Target, a cyanobacterial 5-formyltetrahydrofolate cyclo-ligase: MSTTLKQQLRKEFLGRRAHSTPEQWQKKSQQIRNNLRNFPLLQQAKTVLTYLSFKQEPDLSPLYDEIKTNWGIPRCAGKNLTWHHWGQPLHQGKYGILEPRQDTPQINSTEVDLILIPALACDSWGYRLGYGGGYYDRLLSAPEWQNITTVGIIFHDAYVDELPHDSWDIPLHYIITDKDEIKIPCVTD

Starting design, a 64-residue minibinder: MKIPEFFKENLTEEQLKKLEKYIKRFRKKGGTVVAIPDVFYFYDPKTEKLYKKDIDGIKELISQ

Predicted starting complex, target first:
């Protein structure tokens, strides 16, 4: 039953995202990048996990060559993600998304300071609506990833007051939009 | 539930009170309400349908 609700909300948020022109998408993406440049935790991080844009997610990729940190990007490995250094050759992977090759060196969770997580929507409690594949849900529930600071990356018009969630869902520590940097109080103290 | 600023700017105080009452009653009956800046989504678990209401839809909803 809640699965049906989440599926319908995903359709709605994907539809709203598709209404953006390329110019609007680039402008809002640039503002998110500006807000990330001013984010103290990113400025201090030595290793940051991020993403490559898919289906009009905010475009963060100009930052990966600009900011001197060890950037990691994901590869789908079955139902899970593996993390690999940015700057390696990319190949077309599952769903047509560019990803690192399986044999490139992986980034261990013990190295990671920050994870930038895309979503369709986030709420004021730090919960997110994902694409339905469960990749980040499985990642964040694993013990070795639970203590790492997480930042949701969404456009402001997908920041909502409250999303449906399950009792076992893991909330984000921060949300960064094209308008705001939001610290989630119940998670960050 | 926090009501988005757009609705606060485009509804009268009486309309806002009616909306808040409707939301409270809808949620007590098991419904879920999600709001983005310019749209409310109402999910009725009995029908498993999501209803999308912009400002005009909200005005109609609370006038009934």
């Amino acid at each position: 039953m809640s699965t049906t609700l989440k599926q319908q909300l995903r359709k709605e948020f994907l539809g709203r995202r598709a209404h953006s022109t390329p110019e609007q998408w680039q402008k809002k993406s640039q503002q998110i990048r500006n807000n990330l440049r001013n984010f103290p935790l990113l400025q201090q991080a030595k290793t940051v996990l991020t993403y490559l844009s898919f289906k009009q997610e905010p475009d963060l990729s100009p930052l990966y060559d600009e900011i001197k940190t060890n950037w990691g990007i994901p590869r789908c490995a079955g139902k899970n993600l593996t993390w690999h250094h940015w700057g390696q050759p990319l190949h077309q992977g599952k769903y047509g998304i560019l990803e690192p090759r399986q044999d490139t060196p992986q980034i261990n969770s013990t190295e990671v300071d920050l994870i930038l997580i895309p979503a369709l929507a986030c709420d004021s409690w730090g919960y997110r609506l994902g694409y339905g594949g469960g990749y980040y849900d499985r990642l964040l529930s694993a013990p070795e990833w639970q203590n790492i600071t997480t930042v949701g990356i969404i456009f402001h018009d997908a920041y909502v007051d409250e999303l449906p969630h399950d009792s076992w869902d893991i909330p984000l520590h921060y949300i960064i939009t094209d308008k705001d940097e939001i610290k989630i109080p119940c998670v960050t103290d | 539930m926090k009501i988005p600023e757009f609705f606060k700017e485009n509804l009268t105080e009486e309309q806002l009170k009616k909306l808040e009452k409707y939301i409270k009653r809808f949620r007590k009956k098991g419904g879920t309400v999600v709001a983005i800046p310019d749209v409310f989504y109402f999910y009725d678990p009995k029908t498993e349908k999501l209803y999308k209401k912009d400002i005009d839809g909200i005005k109609e909803l609370i006038s009934q």

The site on the target combines a helical face, running from Thr4 to Arg16, with the loop from His156 to Pro164. Its hydrophobic residues, Leu5, Leu9, Phe13 and Val160, lie among polar and charged ones such as Gln8, Glu12, Arg16, Asp157, Asp161 and Glu162. All structures and binding effects described here are computed predictions, not laboratory observations. Each variant is made from, and compared with, the best design so far, called the incumbent.

## Variant 1: positions 27 and 50

Arg27Glu/Leu50Ala is predicted to diminish binding, and the variant has no reliable pose. In the incumbent, Arg27 on the second helix forms a salt bridge with target Glu162, while Leu50 on the third strand packs against target Gln8 and Leu9. Glutamate would face a like charge and alanine would fill less space, so either could be responsible.

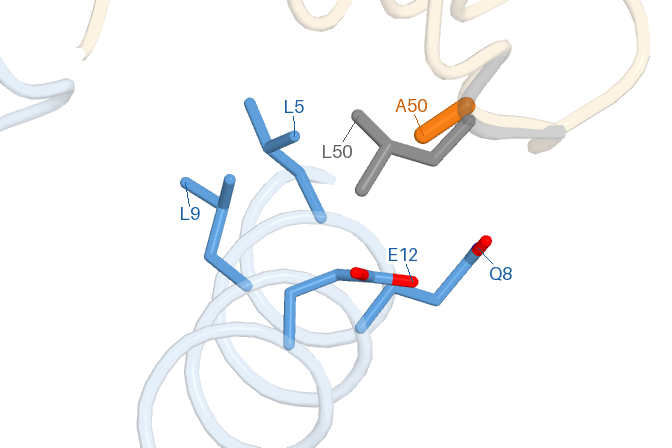
Leu50Ala laid onto the earlier pose near target Leu5, Gln8, Leu9 and Glu12, with the old side chain gray, the new one orange and target residues blue. These views use one predicted model apiece and draw its polar contacts as dashes; the discussion ignores those that don't recur across predictions.

## Variant 2: positions 37 and 43

With Pro37Arg/Tyr43Arg, the modelled interface deteriorates sharply. Loop residue Pro37 normally rests on target Asp157, and Tyr43 on the second strand covers target Leu5 and hydrogen-bonds to the backbone of target Met1. No dependable pose emerges. Losing proline's rigidity and putting a charge beside a leucine are both plausible costs.

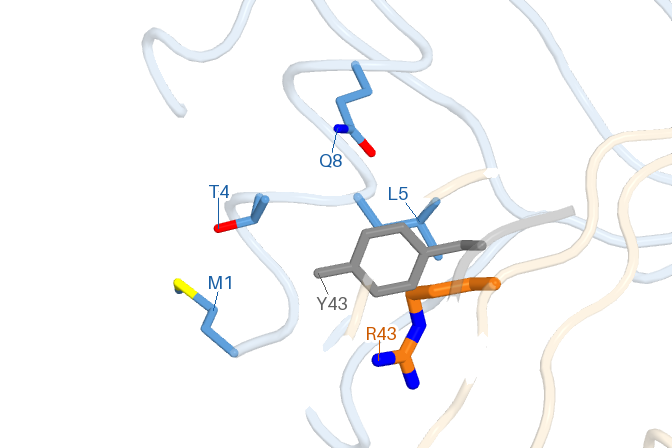
Tyr43Arg with target Met1, Thr4, Leu5 and Gln8.

## Variant 3: positions 39 and 51

Val39Ala/Tyr51Lys is expected to be a stronger binder and becomes the incumbent. Loop residue Val39 only grazes target Arg16, and neither Ala39 nor either residue at strand position 51 keeps a steady target contact. The binder even loses the Tyr43 hydrogen bond to target Met1 and the Lys52 salt bridge to target Glu12, so the contacts do not explain the gain.

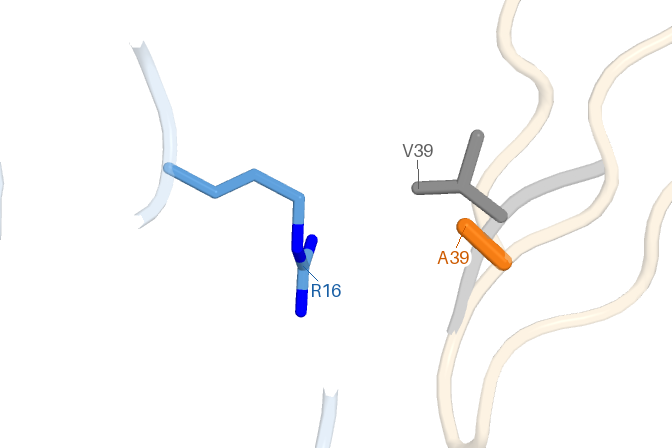
Val39Ala beside target Arg16.

## Variant 4: position 39

Ala39Asp is predicted to diminish binding. Where alanine has no steady contact, aspartate forms a salt bridge with target Arg16, and binder Tyr41 and Lys52 gain polar contacts with target Glu12. These look favorable and leave the result unexplained, though binder Asp38 already pairs with Arg16 and a neighboring acid may add repulsion.

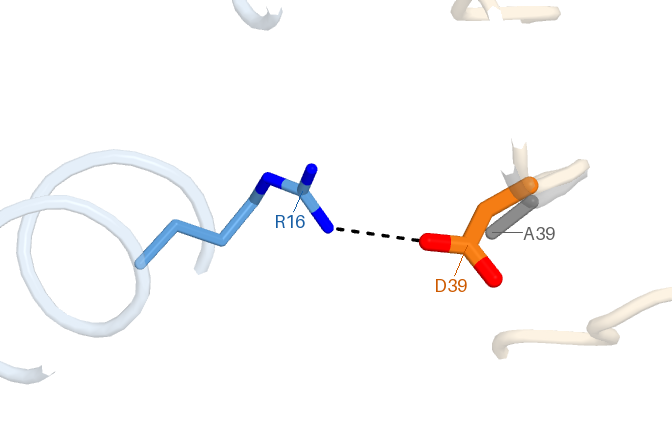
Ala39Asp beside target Arg16.

## Variant 5: positions 49 and 50

Lys49Tyr/Leu50Trp is expected to be a far weaker binder, and its placement on the target is uncertain. The incumbent's Lys49 merely brushes target Gln8, whereas Leu50 packs against Gln8 and Leu9 and hydrogen-bonds to Gln8 through its backbone. Tryptophan may not fit that space, although the tyrosine could also contribute.

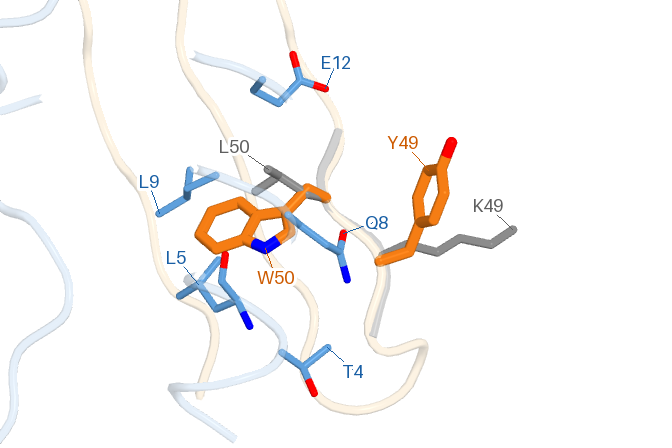
Lys49Tyr/Leu50Trp laid onto the earlier pose near target Thr4, Leu5, Gln8, Leu9 and Glu12.

## Variant 6: position 33

The modelled interface deteriorates with Val33Ile. Both side chains at this first-strand position make only glancing contact with target Glu162, and binder Val34 gains packing on target Leu9. Nothing in these contacts accounts for the decline.

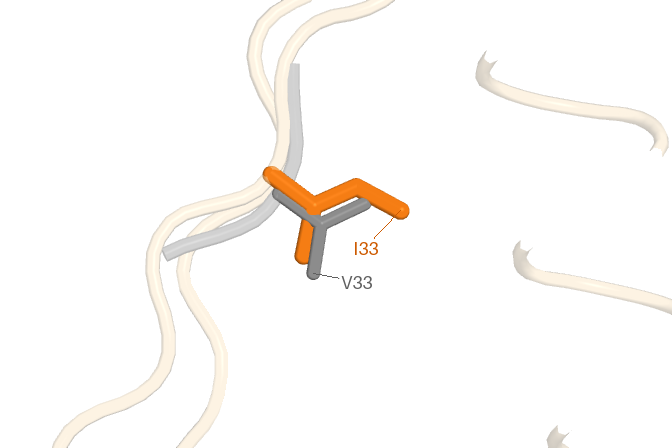
Val33Ile, with no target residue close enough to be drawn.

## Variant 7: positions 2 and 33

Lys2Phe/Val33Ile is predicted to diminish binding. Phe2, in the N-terminal loop, packs on target Asp161, which lysine hardly reaches, and binder Ala35 gains a backbone hydrogen bond to the same residue. Ile33 stays marginal. Meanwhile target Arg16 loses its packing with binder Ile36 and its salt bridge with Asp38. Since Val33Ile is unfavorable alone, the phenylalanine's own effect is unclear.

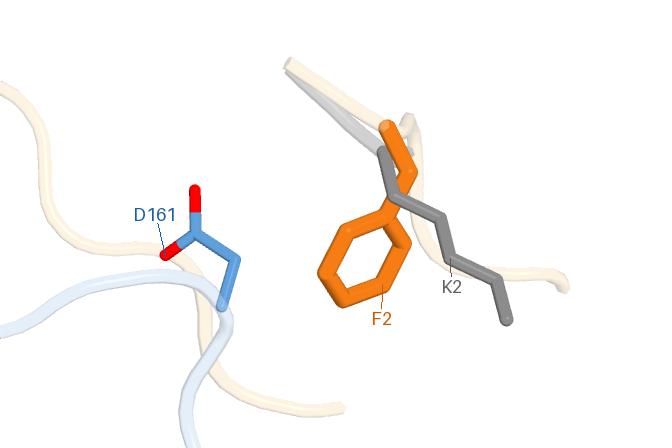
Lys2Phe beside target Asp161.

## Variant 8: positions 36 and 50

Under Ile36Thr/Leu50Gln, the modelled interface deteriorates severely, leaving no trustworthy pose. The incumbent's loop residue Ile36 lies against target Phe13, Arg16 and Val160, and Leu50 against target Gln8 and Leu9. Both replacements make a packing residue more polar, and this variant cannot separate their effects.

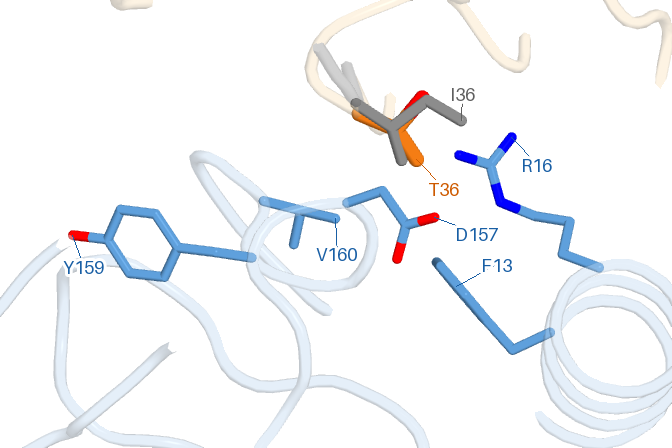
Ile36Thr with target Phe13, Arg16, Asp157, Tyr159 and Val160.

## Variant 9: positions 2 and 38

Lys2Asn/Asp38Trp is expected to be a much weaker binder. Asn2, like lysine, scarcely meets target Asp161. In the loop, Trp38 packs on target Arg16 and Asp157 but gives up the salt bridge to Arg16, and binder Pro37 comes off Asp157. Trading a charge partner for a bulky ring is the likelier cause.

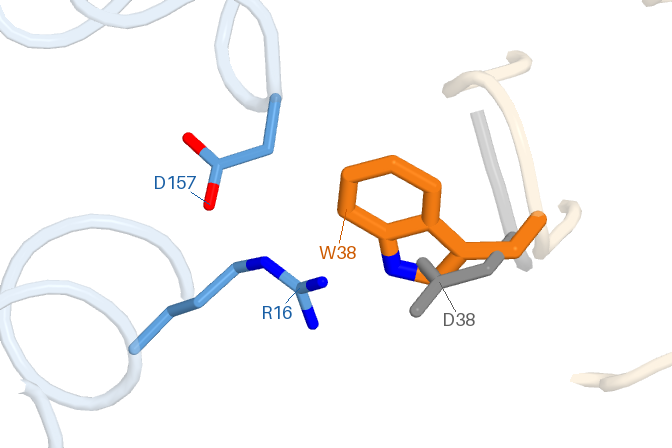
Asp38Trp with target Arg16 and Asp157.

## Variant 10: position 60

Glu60Lys leaves predicted binding essentially unchanged and is not kept. The position lies on the third helix, where neither side chain has a steady target contact, which probably explains why reversing its charge matters so little.

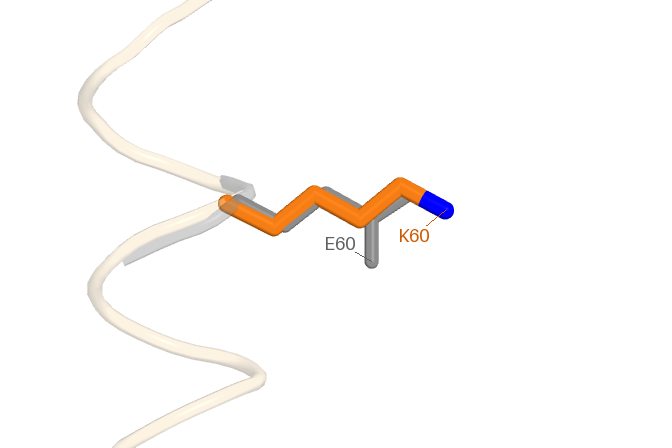
Glu60Lys, with no target residue near enough to be shown.

## Variant 11: positions 35 and 50

Ala35Gly/Leu50Phe is predicted to diminish binding greatly. Phe50 packs on target Thr4 and Gln8, giving up leucine's contact with Leu9 and its backbone hydrogen bond to Gln8. Binder Glu48 loses its bond to Gln8 too. Gly35, on the first strand, remains peripheral, but its neighbors Val34 and Ile36 leave target Val160 and gain packing on target Leu9 and Glu12, respectively. The binder appears to shift, perhaps because the ring fits poorly or glycine loosens the strand.

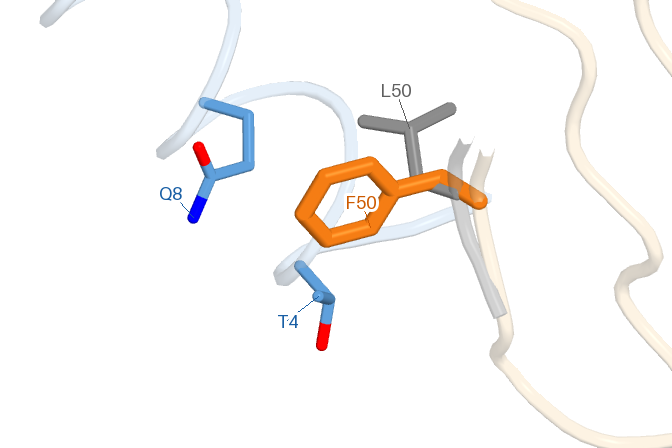
Leu50Phe with target Thr4 and Gln8, the old binder laid onto the new pose.

## Variant 12: positions 36 and 60

The modelled interface improves with Ile36Thr/Glu60Lys, which becomes the incumbent. Thr36 retains isoleucine's packing on target Phe13 and Val160 but not on Arg16, and binder Tyr41 gains hydrogen bonds to target Glu12 and Arg16. Lys60 stays clear of the target and is neutral alone, so threonine is the probable source of the gain. Its smaller branched side chain may leave Arg16 room to meet the tyrosine.

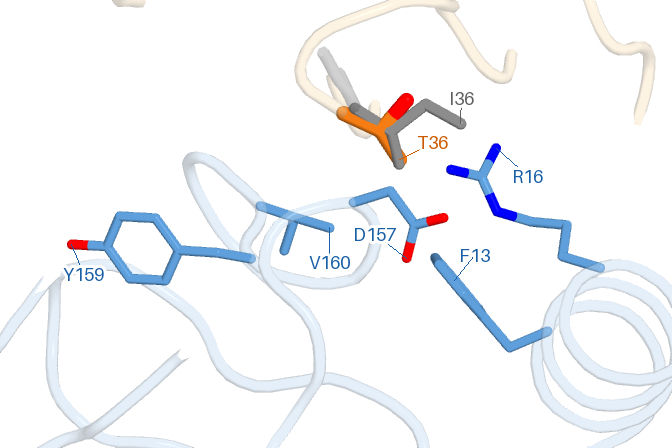
Ile36Thr among target Phe13, Arg16, Asp157, Tyr159 and Val160.

## Variant 13: positions 27 and 41

Arg27Leu/Tyr41Arg is expected to be a far weaker binder. Arg27 only skims target Asp161 in this incumbent, and leucine makes no steady contact. On the second strand, Arg41 forms a salt bridge with target Glu12 but brings positive charge close to target Arg16, where tyrosine hydrogen-bonds to both. That repulsion may outweigh the new bridge, though Leu27 could share the cost.

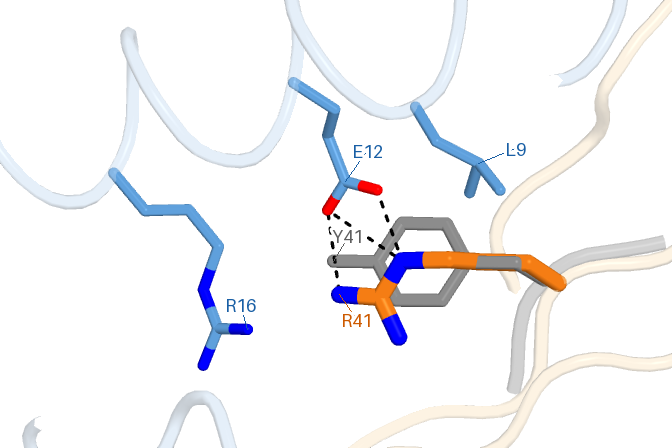
Tyr41Arg with target Leu9, Glu12 and Arg16.

## Variant 14: position 39

Ala39Asp is predicted to boost binding, and this variant takes over as the incumbent. Asp39 forms a salt bridge with target Arg16, which alanine cannot, while binder Asp38 releases its own. The same replacement is unfavorable in variant 4, before Ile36Thr/Glu60Lys. Thr36 may change the space around Arg16 so that position 39 becomes its better partner.

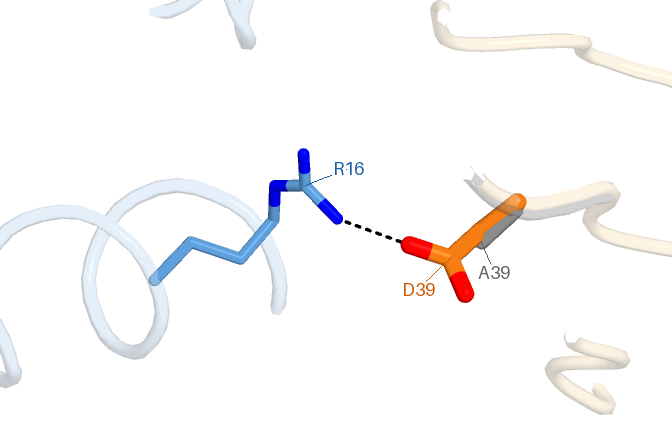
Ala39Asp next to target Arg16.

## Variant 15: positions 39 and 41

With Asp39Asn/Tyr41Leu, the modelled interface holds about steady, and the incumbent stays. Asn39 loses the salt bridge and only grazes target Arg16. Leu41 lacks tyrosine's hydrogen bonds but packs on target Phe13 as well as Glu12, and binder Lys52 also packs on Glu12. Added packing may offset the lost polar contacts.

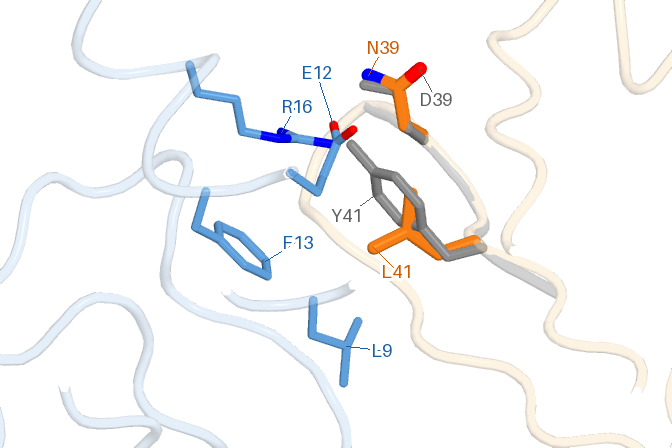
Asp39Asn/Tyr41Leu with target Leu9, Glu12, Phe13 and Arg16.

## Variant 16: positions 43 and 52

Tyr43Ile/Lys52Gln is predicted to diminish binding substantially. Ile43 packs on target Leu5 and Leu9 but cannot make tyrosine's hydrogen bond to target Ser2. On the third strand, Gln52 loses lysine's salt bridge to target Glu12, and binder Leu50 loses its backbone bond to target Gln8. Extra packing and the removal of a positive charge near target Arg16 apparently fail to compensate.

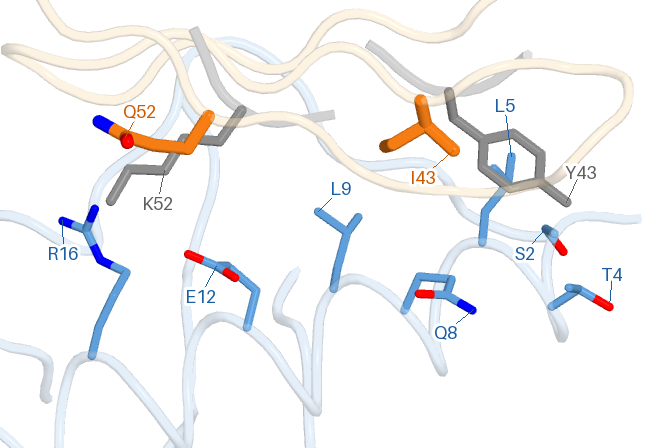
Tyr43Ile/Lys52Gln with target Ser2, Leu5, Gln8, Leu9, Glu12 and Arg16.

## Variant 17: position 50

Leu50Gln is expected to be a far weaker binder, with no credible pose. Leucine packs against target Gln8 and Leu9, and a polar amide presumably suits that spot poorly. This variant isolates position 50 and suggests that glutamine also drives the decline in variant 8.

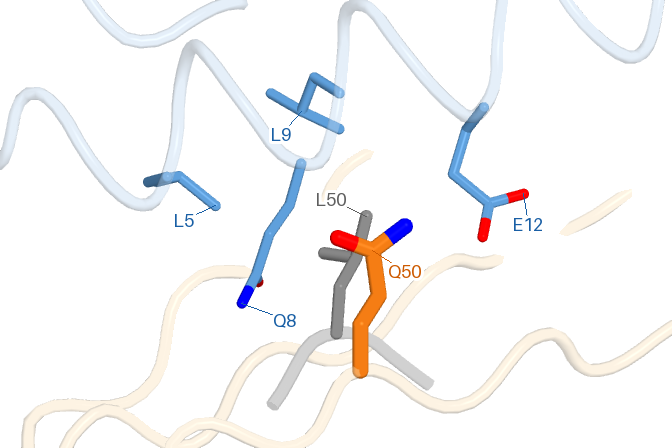
Leu50Gln with target Leu5, Gln8, Leu9 and Glu12.

## The final design

The best design is variant 14, which carries Ile36Thr/Val39Asp/Tyr51Lys/Glu60Lys relative to the start. Its interface is modelled with confidence, and it is expected to be a much stronger binder than the starting design.

Final sequence: MKIPEFFKENLTEEQLKKLEKYIKRFRKKGGTVVATPDDFYFYDPKTEKLKKKDIDGIKKLISQ

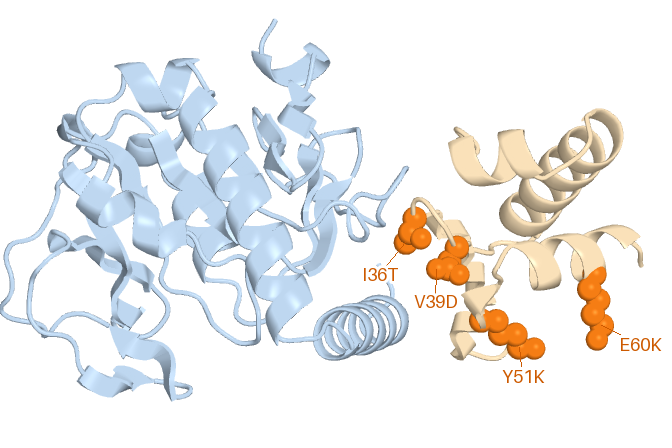
The final complex, with the target pale blue, the binder pale orange and side chains that differ from the start as orange spheres.

## What the target wants

Along the target's helix, the predictions favor leucine at binder position 50, against Gln8 and Leu9. Every variant with a smaller, aromatic or polar residue there fares worse, though only glutamine is tested alone. Binder Thr32, Val34 and Tyr43 cover target Leu5 and Leu9, Tyr43 also bonds to target Ser2, and the backbones of Glu48 and Leu50 hold target Gln8.

Around target Phe13 and Arg16, the predictions favor a compact threonine at 36 and, with it in place, aspartate at 39. Binder Tyr41 links target Glu12 and Arg16, and Lys52 pairs with Glu12, although leucine at 41 with asparagine at 39 does about as well. On the target's loop, binder Pro37 rests on His156 and Asp157, the backbones of Lys2 and Ala35 bond to Asp161, and Arg27 pairs with Glu162.

Isoleucine at 33 is best avoided. So, on the weaker evidence of paired replacements, are arginine at 37, 41 or 43, tryptophan at 38, and removing Tyr43 and Lys52 together. A new salt bridge does not by itself ensure stronger predicted binding, since its value appears to depend on the residues around it.